The target is a response regulator receiver domain-containing protein from the Rhizobium/Agrobacterium group. Its site combines a hydrophobic patch, formed by helix and loop residues, with several acidic side chains.

Target sequence: MFAPILLLEDQPFIALDLEEVLDESGHPNHVTFTTCVEASEWLEVNTPSLAIVDPRLSDGMCTVVVRRLSELAVPFIVYSGEGESLRAAEPAFASGHLLGKPALPDEMIAAVTRALNPV

Starting design, a 70-residue minibinder: NNSSSDEEIEEMKEQLRMAIVIIRMRYGDEGDEVVELIESYLSDDEFDEEEYLRLHVIVMDAIKELAAAR

The predicted pose of the binder on its target:
């Protein structure tokens, strides 16, 4: 039940903030990747409890990653500055909870808590 | 297909602008000193990668210090 939280984020200050928010909220077990390829390779042999995904990383759109998360029935948060236009352009991300960058800590913690306790 | 140094510089500036937003959201007035430092670098007409690399280290360390003080 305490599999790591997967973070996909290539902007260093955003990644640091996410990691700090998770640590402070009692979720110290997380792993961060800056490319979609690294995350895809990790998901071949690992299953996270939740993913927080910037849909566009340095190596492109992480569509393959979120399709894999959906196959694994892993909830994910789409952490994006692009908002609704992303969902229209790429349906695979529609299964995730959209959260705009930057989120207030309380907004991020609420989204994480909801994803980890679906009811 | 050719990214210019201007485009890379703008990406660096955007990272720093996001850092300001995060610092103000998380730390309020306690972050004022580091925010003012970032703003002074962003107002520099000759901002470049060398300045970004120096500021990047300073800002990362400052955020960690702010987080540890809570």
């Amino acid at each position: 039940m305490f599999a790591p939280i997967l973070l996909l984020e290539d902007q260093p200050f955003i990644a640091l903030d996410l990691e700090e928010v998770l640590d402070e909220s009692g979720h110290p077990n997380h792993v961060t990747f800056t490319t979609c390829v690294e995350a895809s390779e990790w998901l071949e042999v690992n299953t996270p409890s939740l993913a927080i995904v910037d849909p566009r990383l340095s190596d492109g759109m992480c569509t393959v990653v979120v399709r894999r998360l959906s196959e694994l029935a892993v909830p994910f948060i789409v952490y994006s500055g692009e908002g609704e236009s992303l969902r229209a352009a790429e349906p695979a991300f529609a299964s995730g909870h959209l959260l705009g960058k930057p989120a207030l800590p309380d907004e991020m913690i609420a989204a994480v808590t909801r994803a980890l306790n679906p009811v | 297909n050719n990214s210019s140094s201007d485009e890379e510089i703008e990406e660096m500036k955007e990272q720093l602008r996001m850092a300001i937003v995060i610092i103000r959201m998380r730390y309020g007035d306690e972050g004022d000193e580091v925010v003012e430092l970032i703003e002074s670098y962003l107002s520099d007409d000759e901002f470049d990668e060398e300045e970004y690399l120096r500021l990047h280290v300073i800002v990362m360390d400052a955020i960690k210090e702010l987080a540890a003080a809570r």

Target F13 is surrounded by Q15, L16 and A19 from binder helix 1 and by H56, V59 and M60 from binder helix 3. Further along helix 1, binder M18, V21 and M25 meet the target loop around P102, while binder R26 forms salt bridges with target D17 and E24. Binder M60, I63 and K64 cover the target's own L16. All structures here, and all gains, losses and neutral effects, are computational estimates rather than measurements.

## Candidate 1

Introduced together into the binder, L16→G, M18→Q, Y52→F and K64→S give a far lower predicted affinity than the starting design. No reliable binding pose emerges. Originally, binder L16 meets target F13, binder M18 meets target I14 and P102, and binder K64 meets target L16. Shortening these side chains or making them polar probably removes too much nonpolar surface, although no single substitution can be blamed.

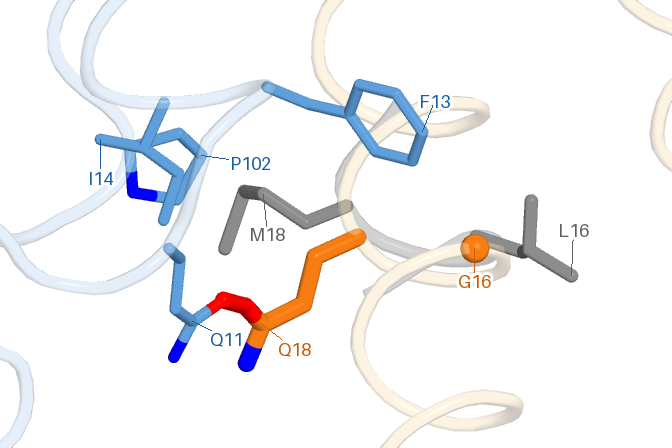
Binder M18→Q and L16→G, with old side chains in gray, new ones in orange, and target Q11, F13, I14 and P102 in blue. Throughout, dashed lines are the polar contacts of just the one model drawn; only those that persist from model to model count as bonds in the text.

## Candidate 2

After R26→H, V59→P, M60→F and R70→Q, the binder is expected to show a large loss in affinity relative to the start. The complex cannot be modelled with confidence. Histidine is shorter than arginine and mostly uncharged, so it is unlikely to keep the salt bridges to target D17 and E24. Proline may also distort binder helix 3 where it meets target F13.

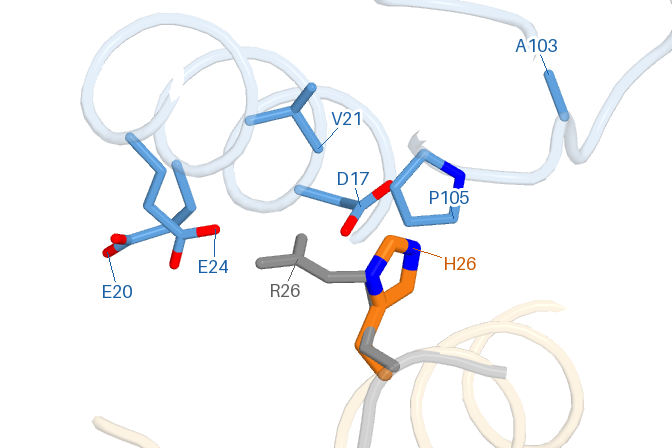
Binder R26→H, laid onto the earlier pose, with target D17, E20, E24 and P105.

## Candidate 3

For I22→R, R26→W, H56→M and A67→N, the predicted outcome is a large loss of affinity against the start. The binder's placement is uncertain, leaving only the old contacts as a guide. Arginine brings charge to where binder I22 rested against target I14 and D17, and tryptophan cannot replace the salt bridges of binder R26.

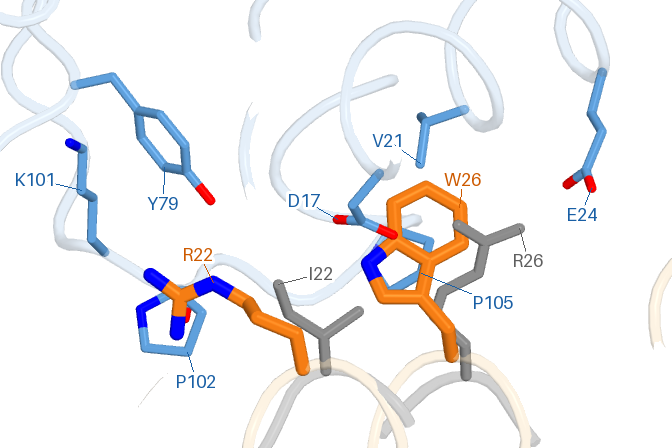
Binder R26→W and I22→R, laid onto the earlier pose, with target D17, E24, P102 and P105.

## Candidate 4

Under L16→F and M60→L, modelled binding is worse than in the starting design. Binder F16 still meets target F13. Binder L60 does too, but it lacks the methionine's contact with target L16, and binder Q15 loses target F13. The bulkier ring may disturb its neighbor, or leucine may fall short in this setting; the pair does not separate these possibilities.

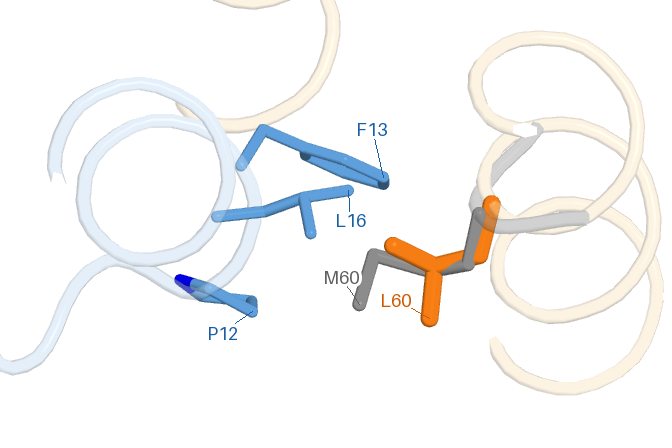
Binder M60→L with target P12, F13 and L16.

## Candidate 5

Built into the starting design, Q15→N, L16→F, I22→M and Y52→F give a predicted affinity that is severely compromised. Binder N15 trades target P12 for Q11, and binder M22 trades target I14 for F13. Binder I63 also picks up target F13, while binder M18 loses target P102. Extra contact with the central ring apparently does not make up for losses around it.

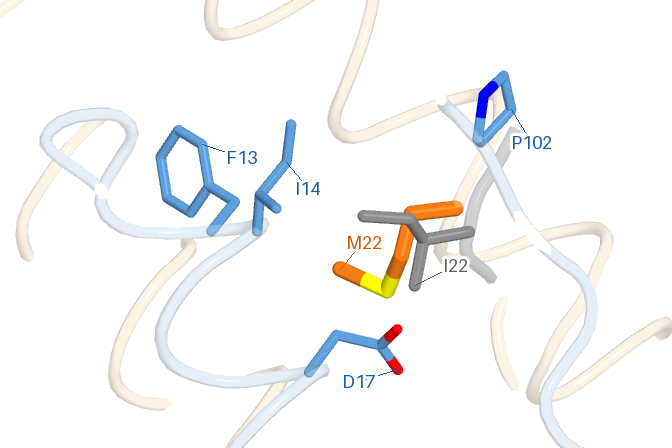
Binder I22→M with target F13, I14, D17 and P102.

## Candidate 6

After V59→L alone, the binder is predicted to lose affinity relative to the start. Valine and leucine both touch target F13 from helix 3, so the contacts do not explain the loss. Possibly the space beside the ring suits the more compact valine.

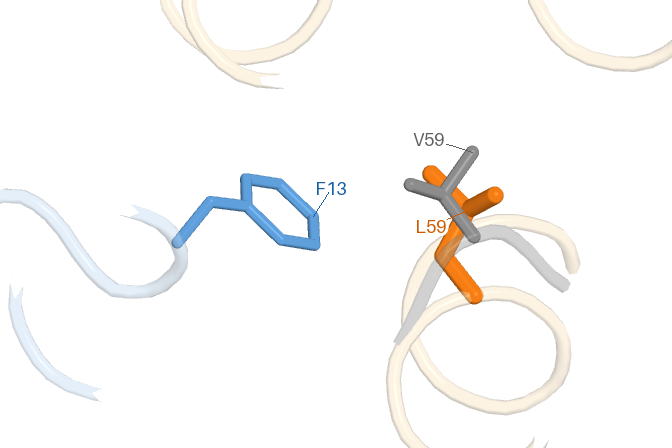
Binder V59→L with target F13.

## Candidate 7

With M25→Y, H56→M, M60→F and A67→N, the computed outcome is a steep drop in affinity from the start. No dependable pose is found. Binder M25 originally lies along target P102, A103 and L104, and binder M60 lies against target F13 and L16. Rigid aromatic rings may fit these surfaces less well than flexible methionines, though the other substitutions could contribute.

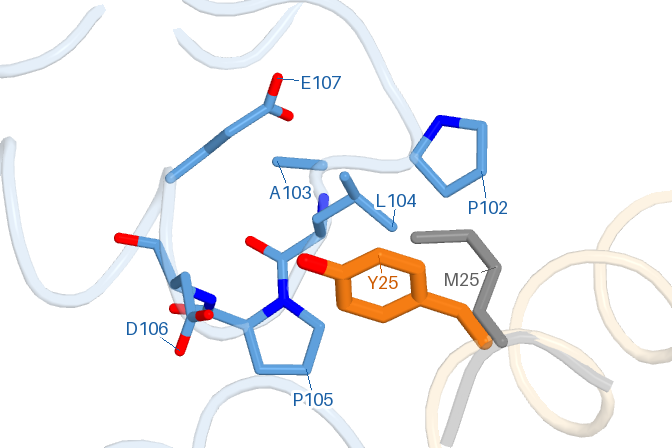
Binder M25→Y, laid onto the earlier pose, with target P102, A103, L104 and P105.

## Candidate 8

Under I9→V, L42→V, Y52→F and V59→I, predicted binding is weaker than at the start. Binder positions 9 and 42 have no lasting target contact before or after, and binder I59 retains target F13. Binder F52 gives up the tyrosine's glancing contact with target P12 and F13. Extra bulk at position 59 would fit the earlier leucine result, but altered packing within the binder is also possible.

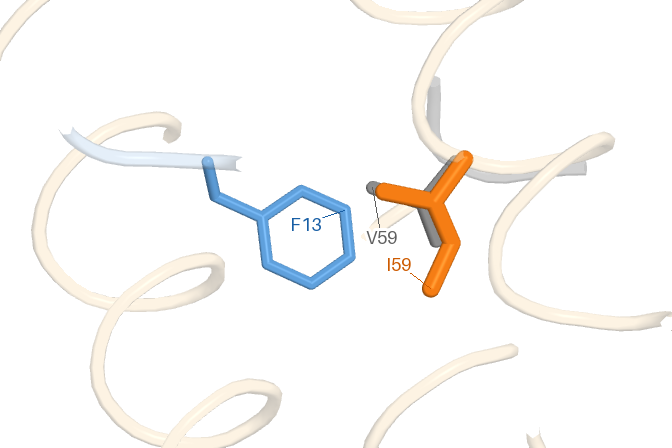
Binder V59→I with target F13.

## Candidate 9

Introduced as a pair, M25→R and M60→E leave predicted affinity roughly conserved, and the start remains the best design so far. Binder R25 loses target A103 but stays against P102 and L104, adding a hydrogen bond to the backbone of target P102. Binder E60 keeps target L16 and loses F13. The carbon stems of charged residues can provide nonpolar contact, and the new bond may offset what is lost.

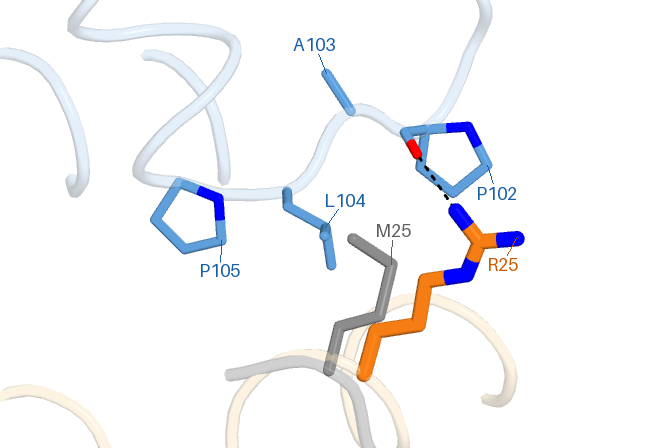
Binder M25→R with target P102, A103, L104 and P105.

## Candidate 10

After H56→N, I63→V, A67→V and R70→K, the binder is expected to roughly match the starting affinity, and the substitutions are not kept. Among the new contacts, binder N56 hydrogen-bonds to target Q11, binder V63 reaches target F13, binder V67 meets target E20, and binder K70 forms a salt bridge with target E24. However, binder positions 15, 16 and 56 lose target F13, and binder K64 loses target L16. The gains and losses seem to cancel.

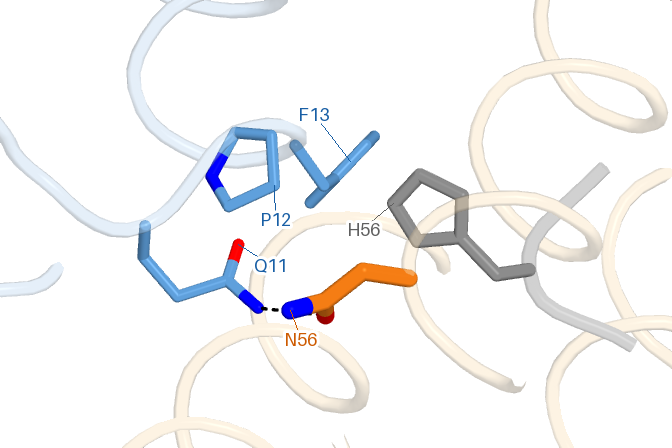
Binder H56→N with target Q11, P12 and F13.

## Candidate 11

For L16→K and I22→V, the prediction is a large loss of affinity against the start. The model settles on no clear arrangement. Lysine would put a charge beside the ring of target F13, while valine offers less reach toward target I14 and D17. Either could loosen the hold of binder helix 1.

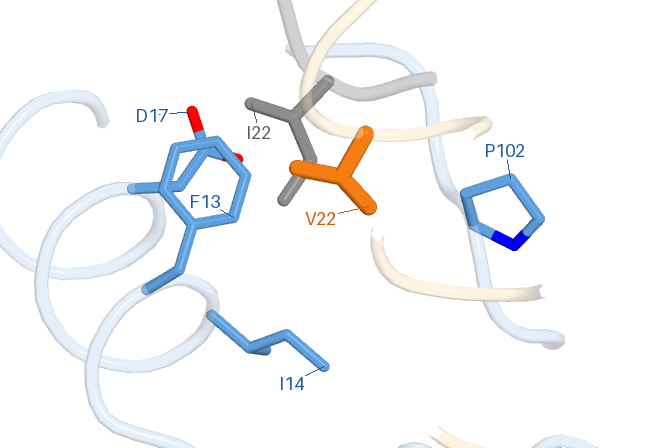
Binder I22→V with target F13, I14, D17 and P102.

## Candidate 12

Under L16→D and V59→A, computed binding is far worse than in the starting design. No trustworthy pose results. Both original residues touch target F13, one from each contacting helix. Aspartate is costly to shield from water and alanine offers little surface, so the ring probably loses nonpolar cover from both helices.

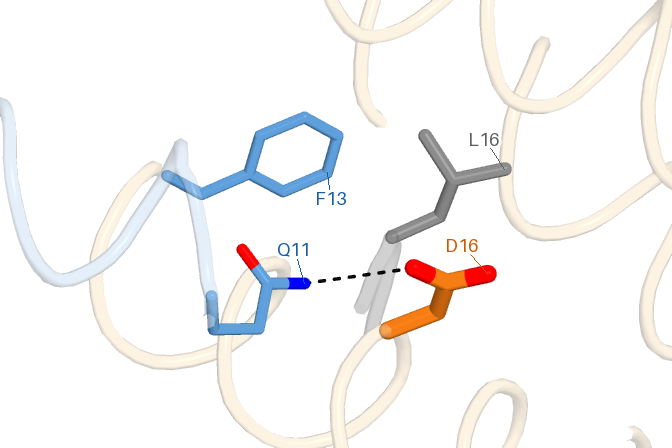
Binder L16→D with target Q11 and F13.

## Candidate 13

Placed in the starting design, I22→V and M60→G give a greatly reduced predicted affinity. The bound geometry is unresolved. Glycine removes the side chain that spanned target F13 and L16, and it may destabilize binder helix 3. Valine at binder position 22 again accompanies a large loss, but is not tested alone.

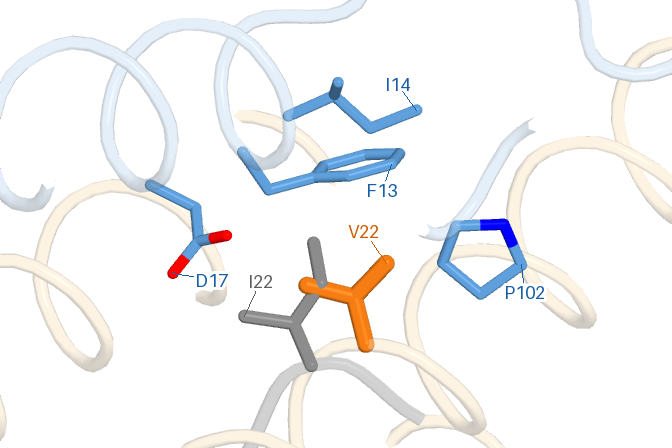
Binder I22→V with target F13, I14, D17 and P102.

## Candidate 14

After H56→K, the binder shows a predicted gain in affinity over the start and becomes the best design so far. Lysine lies against target P12 and F13 just as histidine did, so the contacts leave the gain unexplained. Its flexible chain may fit there more easily, or its charge may suit this generally acidic target, although it forms no modelled salt bridge with it.

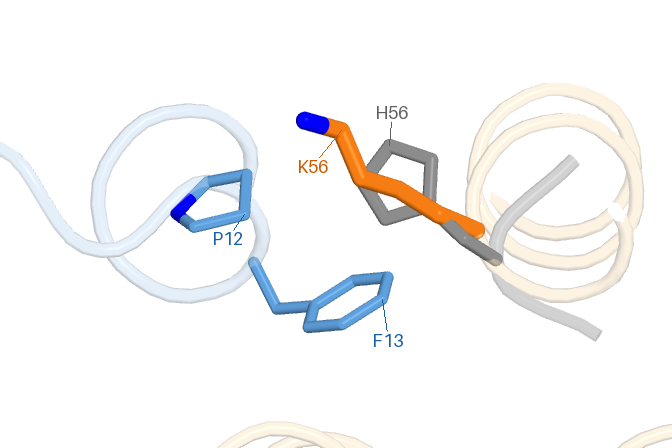
Binder H56→K with target P12 and F13.

## Candidate 15

For S5→T and I63→M, added to the K56 design, the predicted outcome is a gain of affinity, and both are carried forward. Binder position 5 sits in a loop with no persistent target contact. On helix 3, binder I63 reached only target L16, whereas M63 spans target L16 and F13. Methionine's length is a plausible source of the gain, though its effect is not isolated.

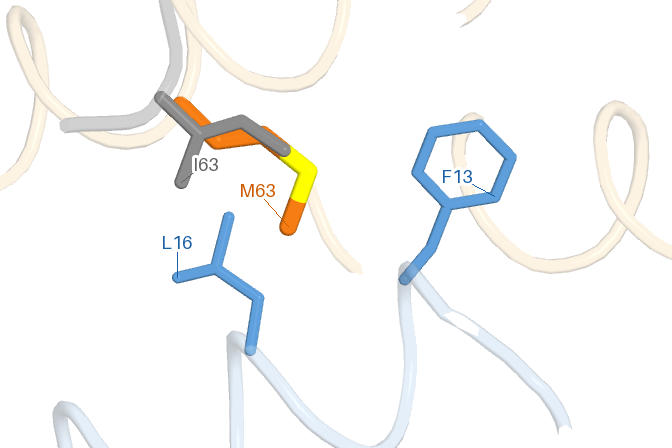
Binder I63→M with target F13 and L16.

## Candidate 16

Under A19→M, modelled binding is far worse than in the best design so far. Binder M19 still touches target F13, but binder Q15 loses target P12 and F13, and binder L16 also loses target F13. Alanine's small size probably lets the ring nestle against helix 1, while methionine holds it away from the neighboring side chains.

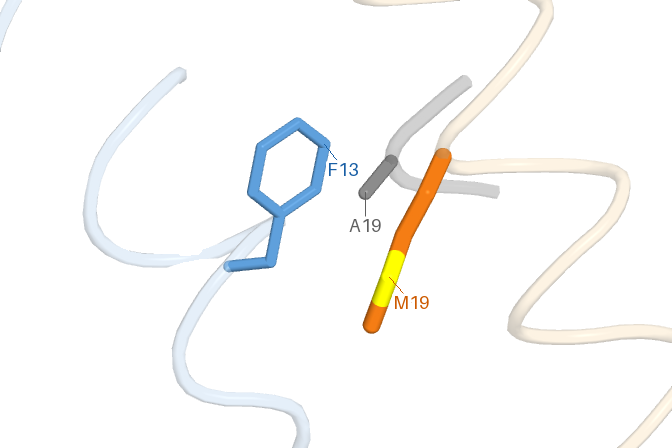
Binder A19→M with target F13.

## Candidate 17

Introduced into the best design so far, R26→L, V59→A, M63→F and A67→L give a much lower predicted affinity. The binder cannot be placed reliably. Leucine has no charge to pair with target D17 and E24, alanine offers less to target F13, and phenylalanine may crowd the space by target F13 and L16. The individual effects cannot be separated.

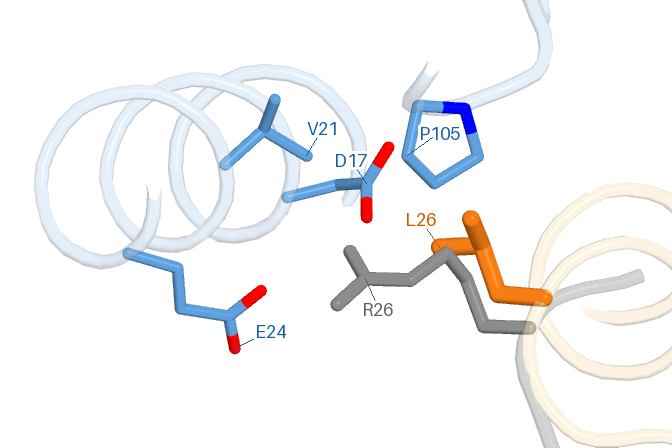
Binder R26→L, laid onto the earlier pose, with target D17, V21, E24 and P105.

## Candidate 18

After M60→L, A62→G, K64→R and A67→N, the binder is expected to gain affinity over the best design so far, and all four are kept. Binder L60 adds target P12 to F13 and L16, binder R64 retains target L16, and binder N67 settles against target E20. Binder G62 makes no stable target contact. Elsewhere, binder R70 gains a salt bridge to target E24, while binder Q15 loses target P12.

Helix 3 seems to engage more fully, but the credit belongs to the group. M60→L and A67→N both appear in earlier losing candidates, so their value may depend on their neighbors.

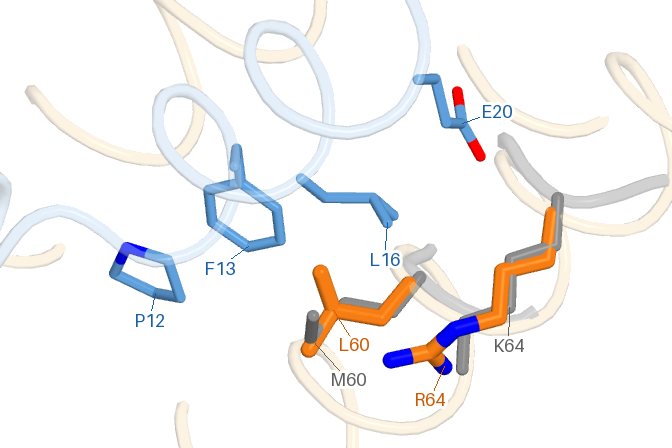
Binder M60→L and K64→R with target P12, F13, L16 and E20.

## The best design and what the target favors

Candidate 18 is the best overall, with predicted binding far better than the start. It carries S5→T, H56→K, M60→L, A62→G, I63→M, K64→R and A67→N. Its interface is modelled with confidence and includes a hydrogen bond from binder Y27 to target E20.

Final sequence: NNSSTDEEIEEMKEQLRMAIVIIRMRYGDEGDEVVELIESYLSDDEFDEEEYLRLKVIVLDGMRELNAAR

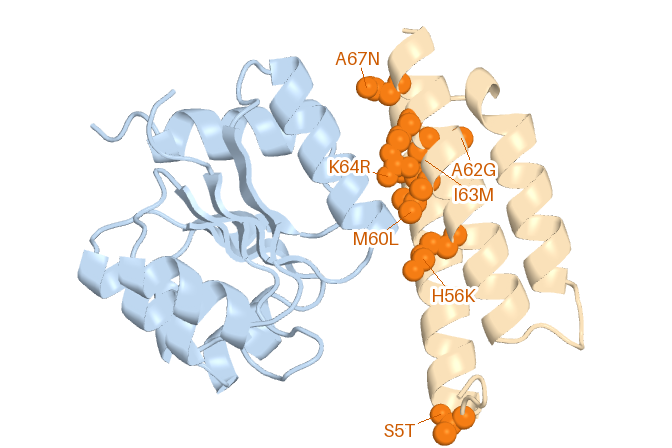
The whole final complex, with the target in pale blue, the binder in pale orange and side chains that differ from the start as orange spheres.

The predictions favor a closely fitted, largely nonpolar pocket around target F13, built from binder Q15, L16, A19, K56, V59, L60 and M63. Single substitutions give the firmest guidance: small alanine over methionine at 19, valine over leucine at 59, and lysine over histidine at 56. Grouped substitutions suggest keeping leucine at binder position 16 and using aliphatic side chains at 60 and 63 that reach both target F13 and L16.

Beside that pocket, the favored design covers target I14 and the P102 loop with hydrophobic binder M18, V21, I22 and M25, although arginine at 25 is tolerated alongside glutamate at 60. It meets target D17, E20 and E24 with charged or polar partners: binder R26, Y27, N67 and R70.

The predictions argue against extra bulk at binder positions 19 and 59. With less certainty, because these changes come in groups, they also disfavor replacing binder I22 or R26, placing charge or glycine at 16, and using proline or alanine at 59 or glycine or phenylalanine at 60.